# Designing a minibinder against a Planktotalea frisia protein

The target is the plasmid replication protein C C-terminal domain-containing protein from Planktotalea frisia.

Target sequence: MYNKDIYRLNETAKKPAEHLARKTKCYEIEKDQSNVPIQIVRAHCREIWNYTDTSLTHWAQLVEAAQKVGPMMGLHKSVWDETVDAMGQVEAAIVVACMLDRFAEIEIPNGYLKALSRKARAGRFSSGPMVMALARKEVA

Starting minibinder sequence: SSKEEAIEELKNDIQAEAVEFQIPKEEVKKILEEVLKDKKLSMKEIRKRLRKKFRKLLKEYGLSKRDRKEFLDAIKD

Structure prediction before any mutation:
Amino acid sequence: MYNKDIYRLNETAKKPAEHLARKTKCYEIEKDQSNVPIQIVRAHCREIWNYTDTSLTHWAQLVEAAQKVGPMMGLHKSVWDETVDAMGQVEAAIVVACMLDRFAEIEIPNGYLKALSRKARAGRFSSGPMVMALARKEVA
Amino acid sequence: SSKEEAIEELKNDIQAEAVEFQIPKEEVKKILEEVLKDKKLSMKEIRKRLRKKFRKLLKEYGLSKRDRKEFLDAIKD
């Protein structure tokens, strides 16, 4: 590991686990990305801004905001966890952000996430069209 | 039960497609209630009736043939 380059530097066994754990967590969130640029999510997912004090310029900030908002929308922790398992934290956070903007259109939020998770496990889900649908509503 | 669970998953899948294609949730609920009130139907019969009714609704909402197929694929066996 540590002998790969630059990054293979290290000797995992040689450094304190707590420092590595903190770096790994942050890095894993930022590596778990989406095909949608965060700038596009920020521009079109507008309701989530009311539930964060951050700038929403990093995916970790969006994930944190989504985790805060999910329970407020009645989402169960188990449904959120299932969604993260099916599509990753970043995609799940984008979905929750979009749900806020379309909350009146969604009959059962927990069921909605379960349905999207089934699509994601089948390889048939991407958040891009969902975000772009919000852009179209702004014009209409 | 297993049938009840299958019905709930089917309802959730249809409602998610409706959000994607901007079909009002009240129209979706109306069809679901109409078909599911007959407790004697098998899942195959439920899916068949739902596909027929939703195909008509989607045409009324102007969905393309491709988009209607995508929606209706959520209802097939």

All structures here are computed, so every effect on binding is a prediction rather than a measurement.

## The binder's first helix and target Arg118 and Lys119

The first design makes two replacements in the binder's first helix, Glu9Pro and Glu17Arg, and ranks far lower than the start. Originally, Glu9 lies against target Arg118 and makes a backbone hydrogen bond to it, while Glu17 forms a salt bridge with target Lys119. The variant cannot be placed reliably on the target. Proline may disturb the helix and arginine may repel the lysine, but their effects cannot be separated.

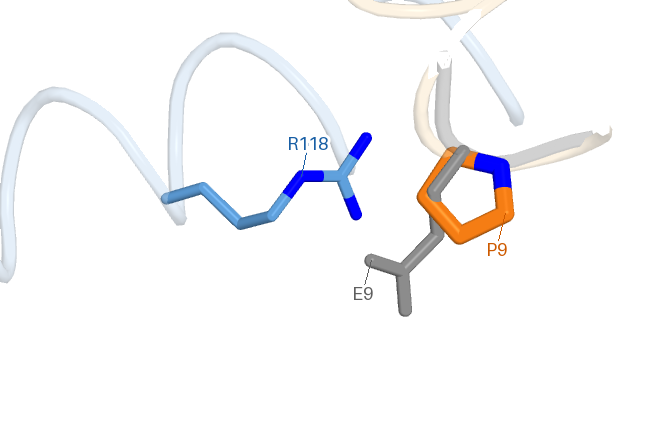
Binder Glu9Pro beside target Arg118, laid onto the earlier pose, with the old side chain gray, the new one orange and target residues blue. Each close-up shows one of several predicted models, with close polar atoms joined by dashes; the description keeps to bonds found in a majority of the models.

With Gln15Asn alone, computed binding goes down from the start. Binder Gln15 only grazes target Glu107 and Ile108, and the shorter asparagine keeps no consistent contact. Elsewhere, binder Lys29 loses its packing and salt bridge with target Glu107, a loss that a new bridge from binder Glu70 to target Lys119 apparently does not repay.

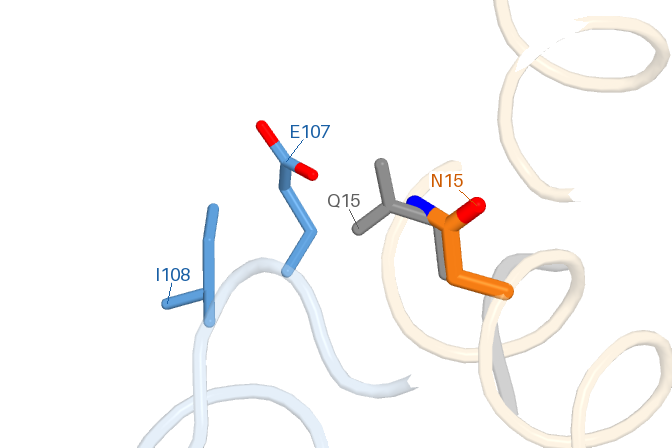
Binder Gln15Asn with target Glu107 and Ile108.

Asp13Arg together with Glu17Trp gives a much poorer predicted binder than the start. The binder gives up the acids that pair with target Arg118 and Lys119, respectively, and no dependable bound arrangement emerges. A positive charge and a bulky aromatic ring are probably a poor match for this basic patch, though either could be the main problem.

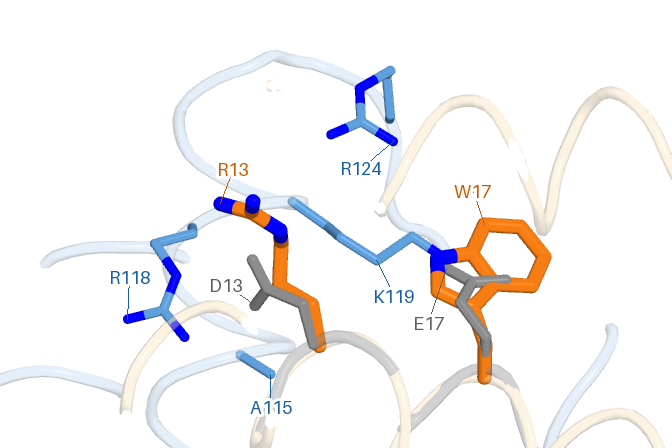
Binder Asp13Arg and Glu17Trp, laid onto the earlier pose, with target Ala115, Arg118, Lys119 and Arg124.

Glu9Asp outperforms the start in silico and becomes the running best. Aspartate retains the backbone hydrogen bond and the packing with target Arg118, and adds a salt bridge to it. The charge is unchanged, so the gain is probably geometric: a side chain shorter by one methylene seems to put its polar end where the arginine can meet it.

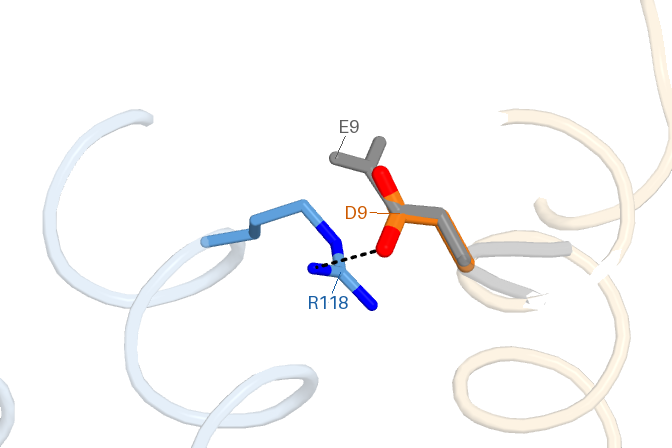
Binder Glu9Asp with target Arg118.

## The target's Ala104 to Ile108 stretch and Arg118

With Asp9 carried forward, the next design adds Glu17Asp and Lys25Tyr, and the modelled interaction gets much weaker. In the running best, binder Glu17 pairs with target Lys119. Lys25, on the binder's second helix, donates a hydrogen bond to the backbone of target Ala104 and lies along target Glu107 in a salt bridge. The variant has no trustworthy pose, so lost reach at position 17 and lost charge at position 25 are both only possible explanations.

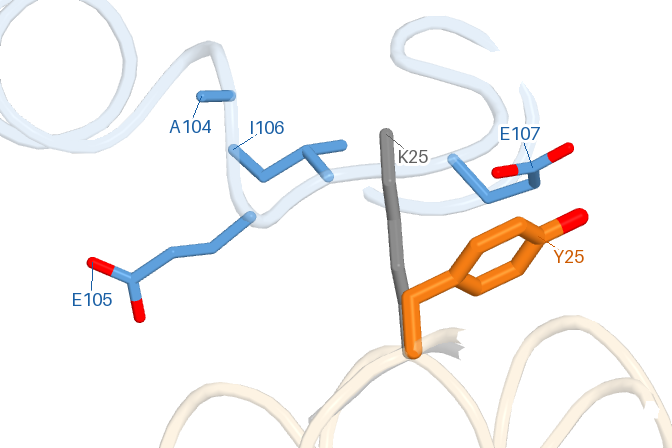
Binder Lys25Tyr, laid onto the earlier pose, with target Ala104, Glu105, Ile106 and Glu107.

Pairing Glu8Gln with Lys25Arg sends computed binding sharply down. Binder position 8 only brushes target Ile108 with either residue. Binder Arg25 hydrogen-bonds to the backbone of target Ala104 and Glu105, but lacks the lysine's packing and salt bridge with target Glu107. Binder Lys29 also stops resting against that glutamate, while binder Glu70 gains a bridge to target Lys119. The looser hold on Glu107 is a plausible cause, although neither replacement is isolated.

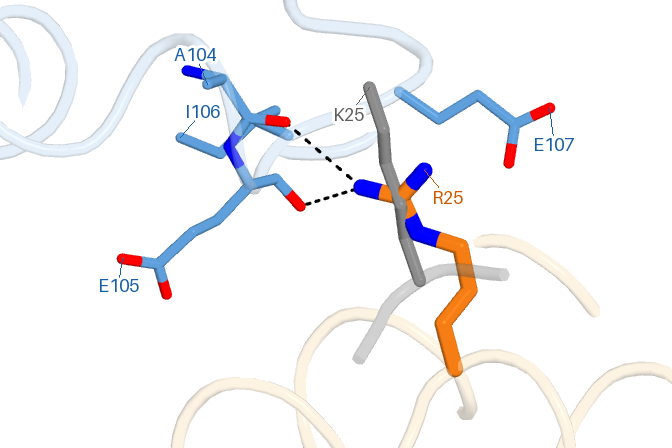
Binder Lys25Arg with target Ala104, Glu105, Ile106 and Glu107.

Asp9Leu underperforms the running best in silico by a wide margin. Leucine branches much as aspartate does but has no polar end, and the salt bridge, backbone hydrogen bond and packing with target Arg118 dwindle to a glancing contact. Binder Lys29 also loses its packing with target Glu107. Binder Gln15 gains hydrogen bonds to the backbone of target Glu107 and Ile108, apparently too little to compensate.

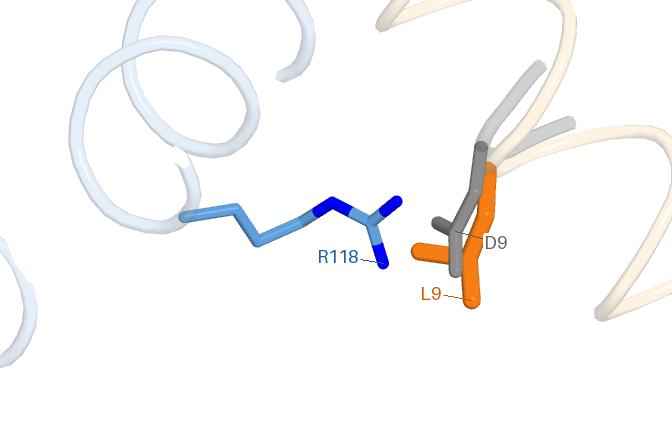
Binder Asp9Leu with target Arg118.

Next door on the first helix, Glu8Tyr ranks lower than the running best. The ring, like the glutamate before it, only skims target Ile108, so the extra hydrophobic surface finds no real partner. The contacts do not explain the decline.

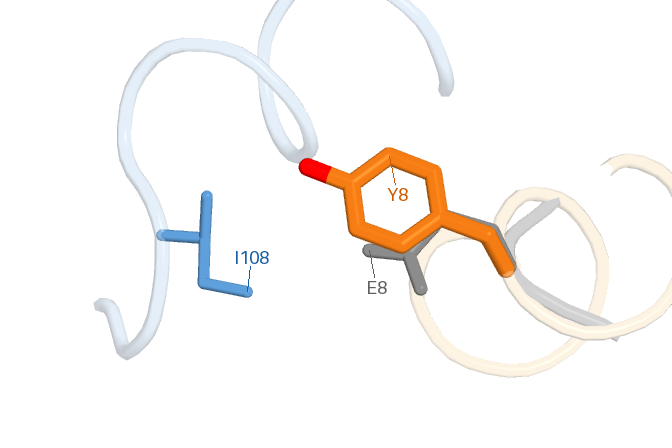
Binder Glu8Tyr with target Ile108.

## The surface around target Tyr112

Val19Asp makes a far poorer predicted binder. Binder Val19 sits against target Tyr112 and makes a backbone hydrogen bond to target Arg102. Aspartate looks attractive locally, forming a salt bridge with that arginine and a hydrogen bond to the tyrosine. But the whole binder shifts, and despite new packing along its first helix, Asp9 loses its bridge to target Arg118, Ala16 leaves target Tyr112, and Lys25 loses its hydrogen bond to target Ala104. Satisfying the new charge seems to pull the rest of the interface out of register.

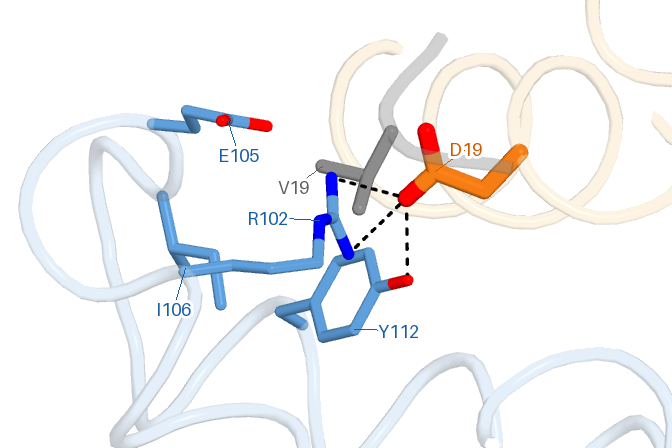
Binder Val19Asp with target Arg102, Glu105, Ile106 and Tyr112.

When Ala16Val and Lys29Arg come in together, the modelled interaction gets stronger, and both join Asp9 in the new running best. Binder Ala16 reaches only target Tyr112, whereas valine also meets target Leu116, plausibly filling this hydrophobic surface better. On the second helix, Arg29 keeps the salt bridge to target Glu107 without the lysine's packing.

Binder Gln15 now settles against target Ile108 and hydrogen-bonds to the backbone there and at Glu107. Meanwhile, the salt bridges from binder Glu20 to target Lys119 and from binder Lys25 to target Glu107 disappear. The gain belongs to the pair, since neither replacement is tried alone.

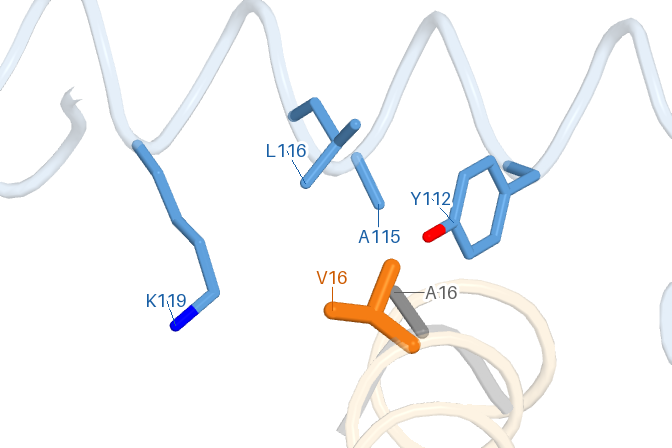
Binder Ala16Val with target Tyr112, Ala115, Leu116 and Lys119.

Against this running best, Gln15Val lowers computed binding. The glutamine lies across target Glu107, Ile108 and Tyr112 and hydrogen-bonds to the loop backbone. Valine, short and without an amide, keeps only the tyrosine contact, which probably accounts for part of the decline. Binder Lys25 also lets go of target Ala104 and Glu107, and new bridges from binder Glu20 and Glu70 to target Lys119 do not make up the difference.

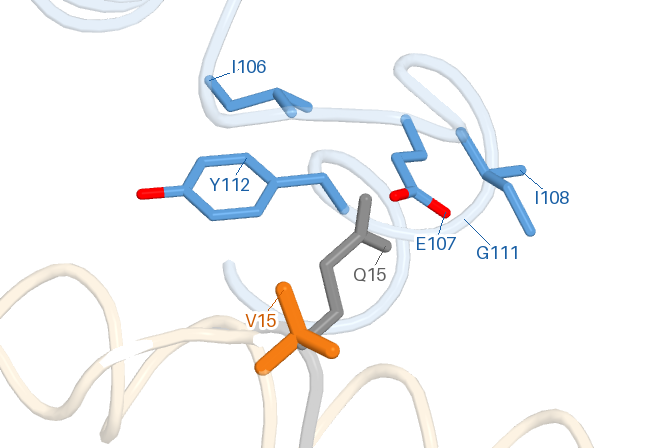
Binder Gln15Val with target Ile106, Glu107, Ile108, Gly111 and Tyr112.

Val19Ile underperforms in silico. The larger side chain still rests on target Arg102 and Tyr112 and now reaches target Glu105, but the backbone hydrogen bond to the arginine is lost. Binder Gln15 loses much of its hold on target Glu107 and Ile108, while binder Glu20 and Glu70 again pair with target Lys119. The added bulk may keep the helix from seating closely against the loop.

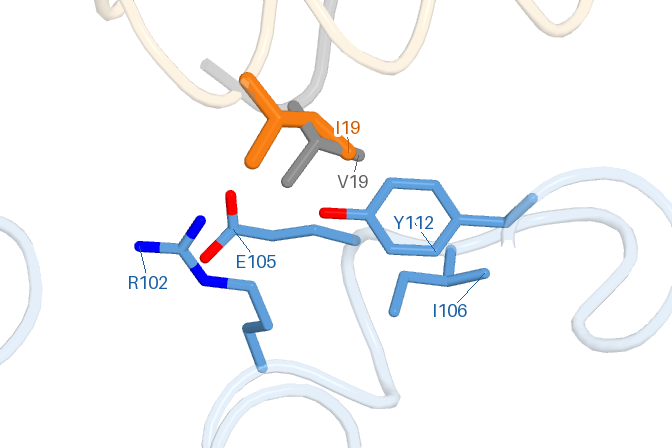
Binder Val19Ile with target Arg102, Glu105, Ile106 and Tyr112.

## Target Gly111, the Glu107 loop and the interface rim

Gln15Asn combined with Gln22Asn leaves computed binding essentially unchanged, and the running best stays. Binder Asn15 loses the hydrogen bonds to the loop and only grazes target Glu107 and Tyr112. In a binder loop, Gln22 has marginal contact with target Arg102 and Lys137, whereas Asn22 hydrogen-bonds to the arginine. That gain may offset the loss at position 15.

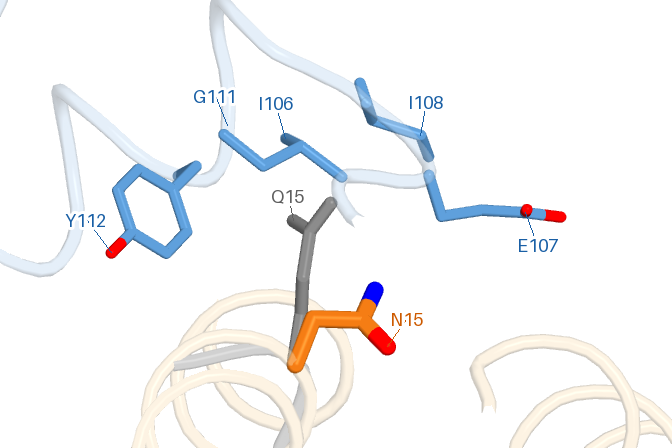
Binder Gln15Asn with target Ile106, Glu107, Ile108, Gly111 and Tyr112.

The design carrying Asn12Ser and Gln15Asn ranks far lower. Binder Ser12 rests on target Gly111, as the asparagine does. Binder Asn15 retains packing and a hydrogen bond to the backbone at target Glu107, but no longer engages target Ile108 or Tyr112, and binder Val19 picks up target Glu105. The shorter reach at position 15 is a likely contributor, though the contacts do not fully explain so large a drop.

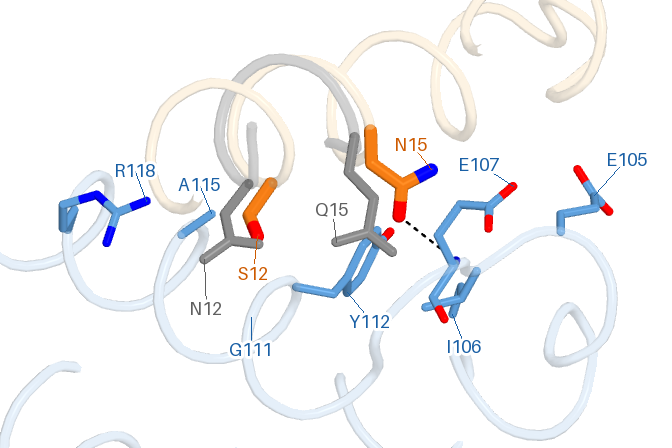
Binder Asn12Ser and Gln15Asn with target residues including Glu107, Gly111, Tyr112 and Ala115.

With Gln15Asn and Glu70Gln, the modelled interaction becomes much weaker. Binder Asn15 makes only faint contact with target Glu107 and Tyr112 and no hydrogen bond to the loop. Position 70, on the binder's fourth helix, has no persistent target contact as either residue, so the visible damage is at position 15, although removing a negative charge could matter at longer range.

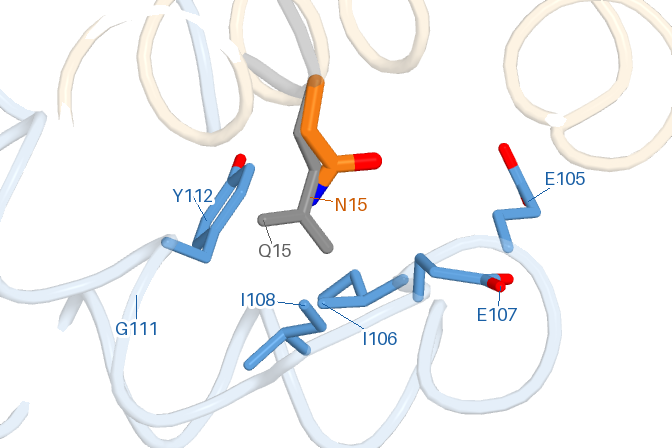
Binder Gln15Asn with target Glu105 through Ile108, Gly111 and Tyr112.

Asn12Ser plus Glu20Leu yields a poorer predicted binder. Serine preserves the contact with target Gly111, and binder Leu20 finds target Pro129, where the glutamate has no stable partner in the running best. Binder Val19 gains target Glu105, but binder Gln15 no longer nestles against target Ile108. That loss, or the removal of an acid near the target's basic patch, may outweigh the new hydrophobic contact.

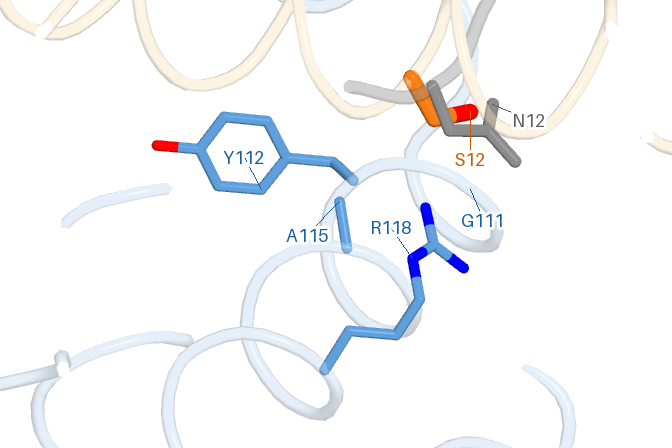
Binder Asn12Ser with target Gly111, Tyr112, Ala115 and Arg118.

Asn12Ser with Glu70Gln ranks about level with the running best and is not carried forward. Binder Ser12 still covers target Gly111, binder Gln70 remains without a lasting partner, and binder Val16 gains contact with target Lys119. Since these replacements are tolerated together, the large drops when each accompanies Gln15Asn point toward position 15, with a cost that depends on what else changes.

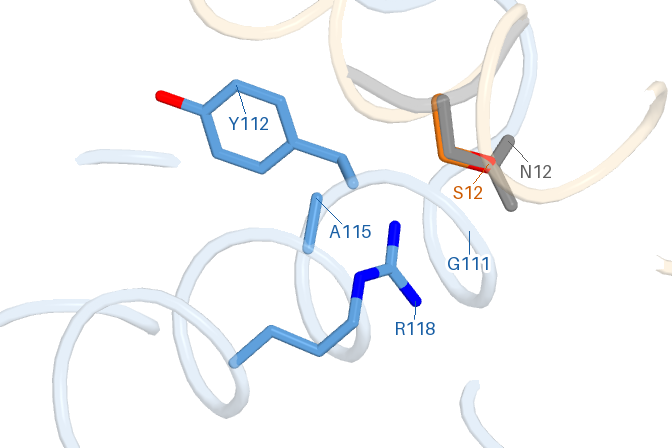
Binder Asn12Ser beside target Gly111, with target Tyr112, Ala115 and Arg118 also drawn.

Asp9Asn and Gln22Leu together perform about as well in silico as the running best, which is retained. Binder Asn9 keeps the backbone hydrogen bond and packing with target Arg118, exchanging the salt bridge for a side-chain hydrogen bond. Binder Leu22 only brushes target Arg102 and Glu105. Unless the leucine hides a loss, a short polar side chain seems to matter more at position 9 than the charge itself.

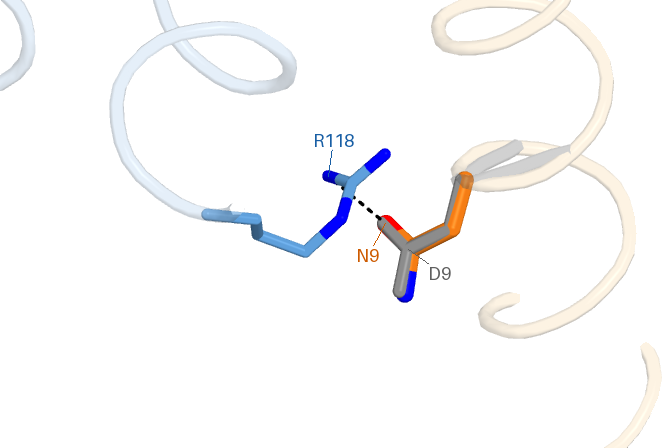
Binder Asp9Asn with target Arg118, the old binder laid onto the new pose.

## The whole interface

The overall best design carries Glu9Asp, Ala16Val and Lys29Arg. It ranks far higher than the start, and its interface is predicted with confidence.

Final sequence: SSKEEAIEDLKNDIQVEAVEFQIPKEEVRKILEEVLKDKKLSMKEIRKRLRKKFRKLLKEYGLSKRDRKEFLDAIKD

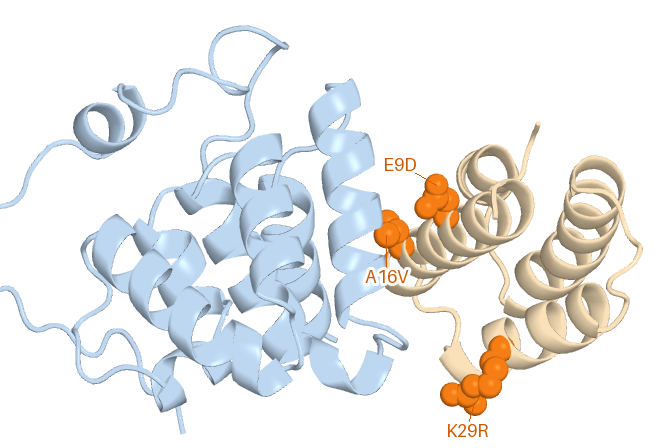
The whole final complex, with the target pale blue, the binder pale orange and the side chains from Glu9Asp, Ala16Val and Lys29Arg as orange spheres.

The predictions favor a binder whose first helix meets the target's basic patch with acidic or polar groups. Position 9 does best with a short side chain that can bond to target Arg118, meaning aspartate or possibly asparagine. Binder Asp13 and Glu17 bridge to target Arg118 and Lys119 and appear worth keeping, though neither is replaced alone.

Around target Tyr112, the models prefer compact hydrophobic residues, with valine at binder positions 16 and 19. Binder position 12 can cover target Gly111 with asparagine or, in some settings, serine. Position 15 favors glutamine, whose amide is on a long enough arm to reach the backbone of target Glu107 and Ile108. From the second helix, Lys25 bonds to the backbone of target Ala104, and Arg29 supplies a positive charge for target Glu107.

The predictions argue against leucine or proline at binder position 9, positive charges facing the basic patch, shorter side chains at 15, charge or extra bulk at 19, and tyrosine at 8. Both designs that replace binder Lys25 also fare badly, though each carries a second change. A new contact is no guarantee of better predicted binding: the bridge from binder Glu70 to target Lys119, for instance, is gained only in designs that lose contacts with the Glu107 loop and rank lower.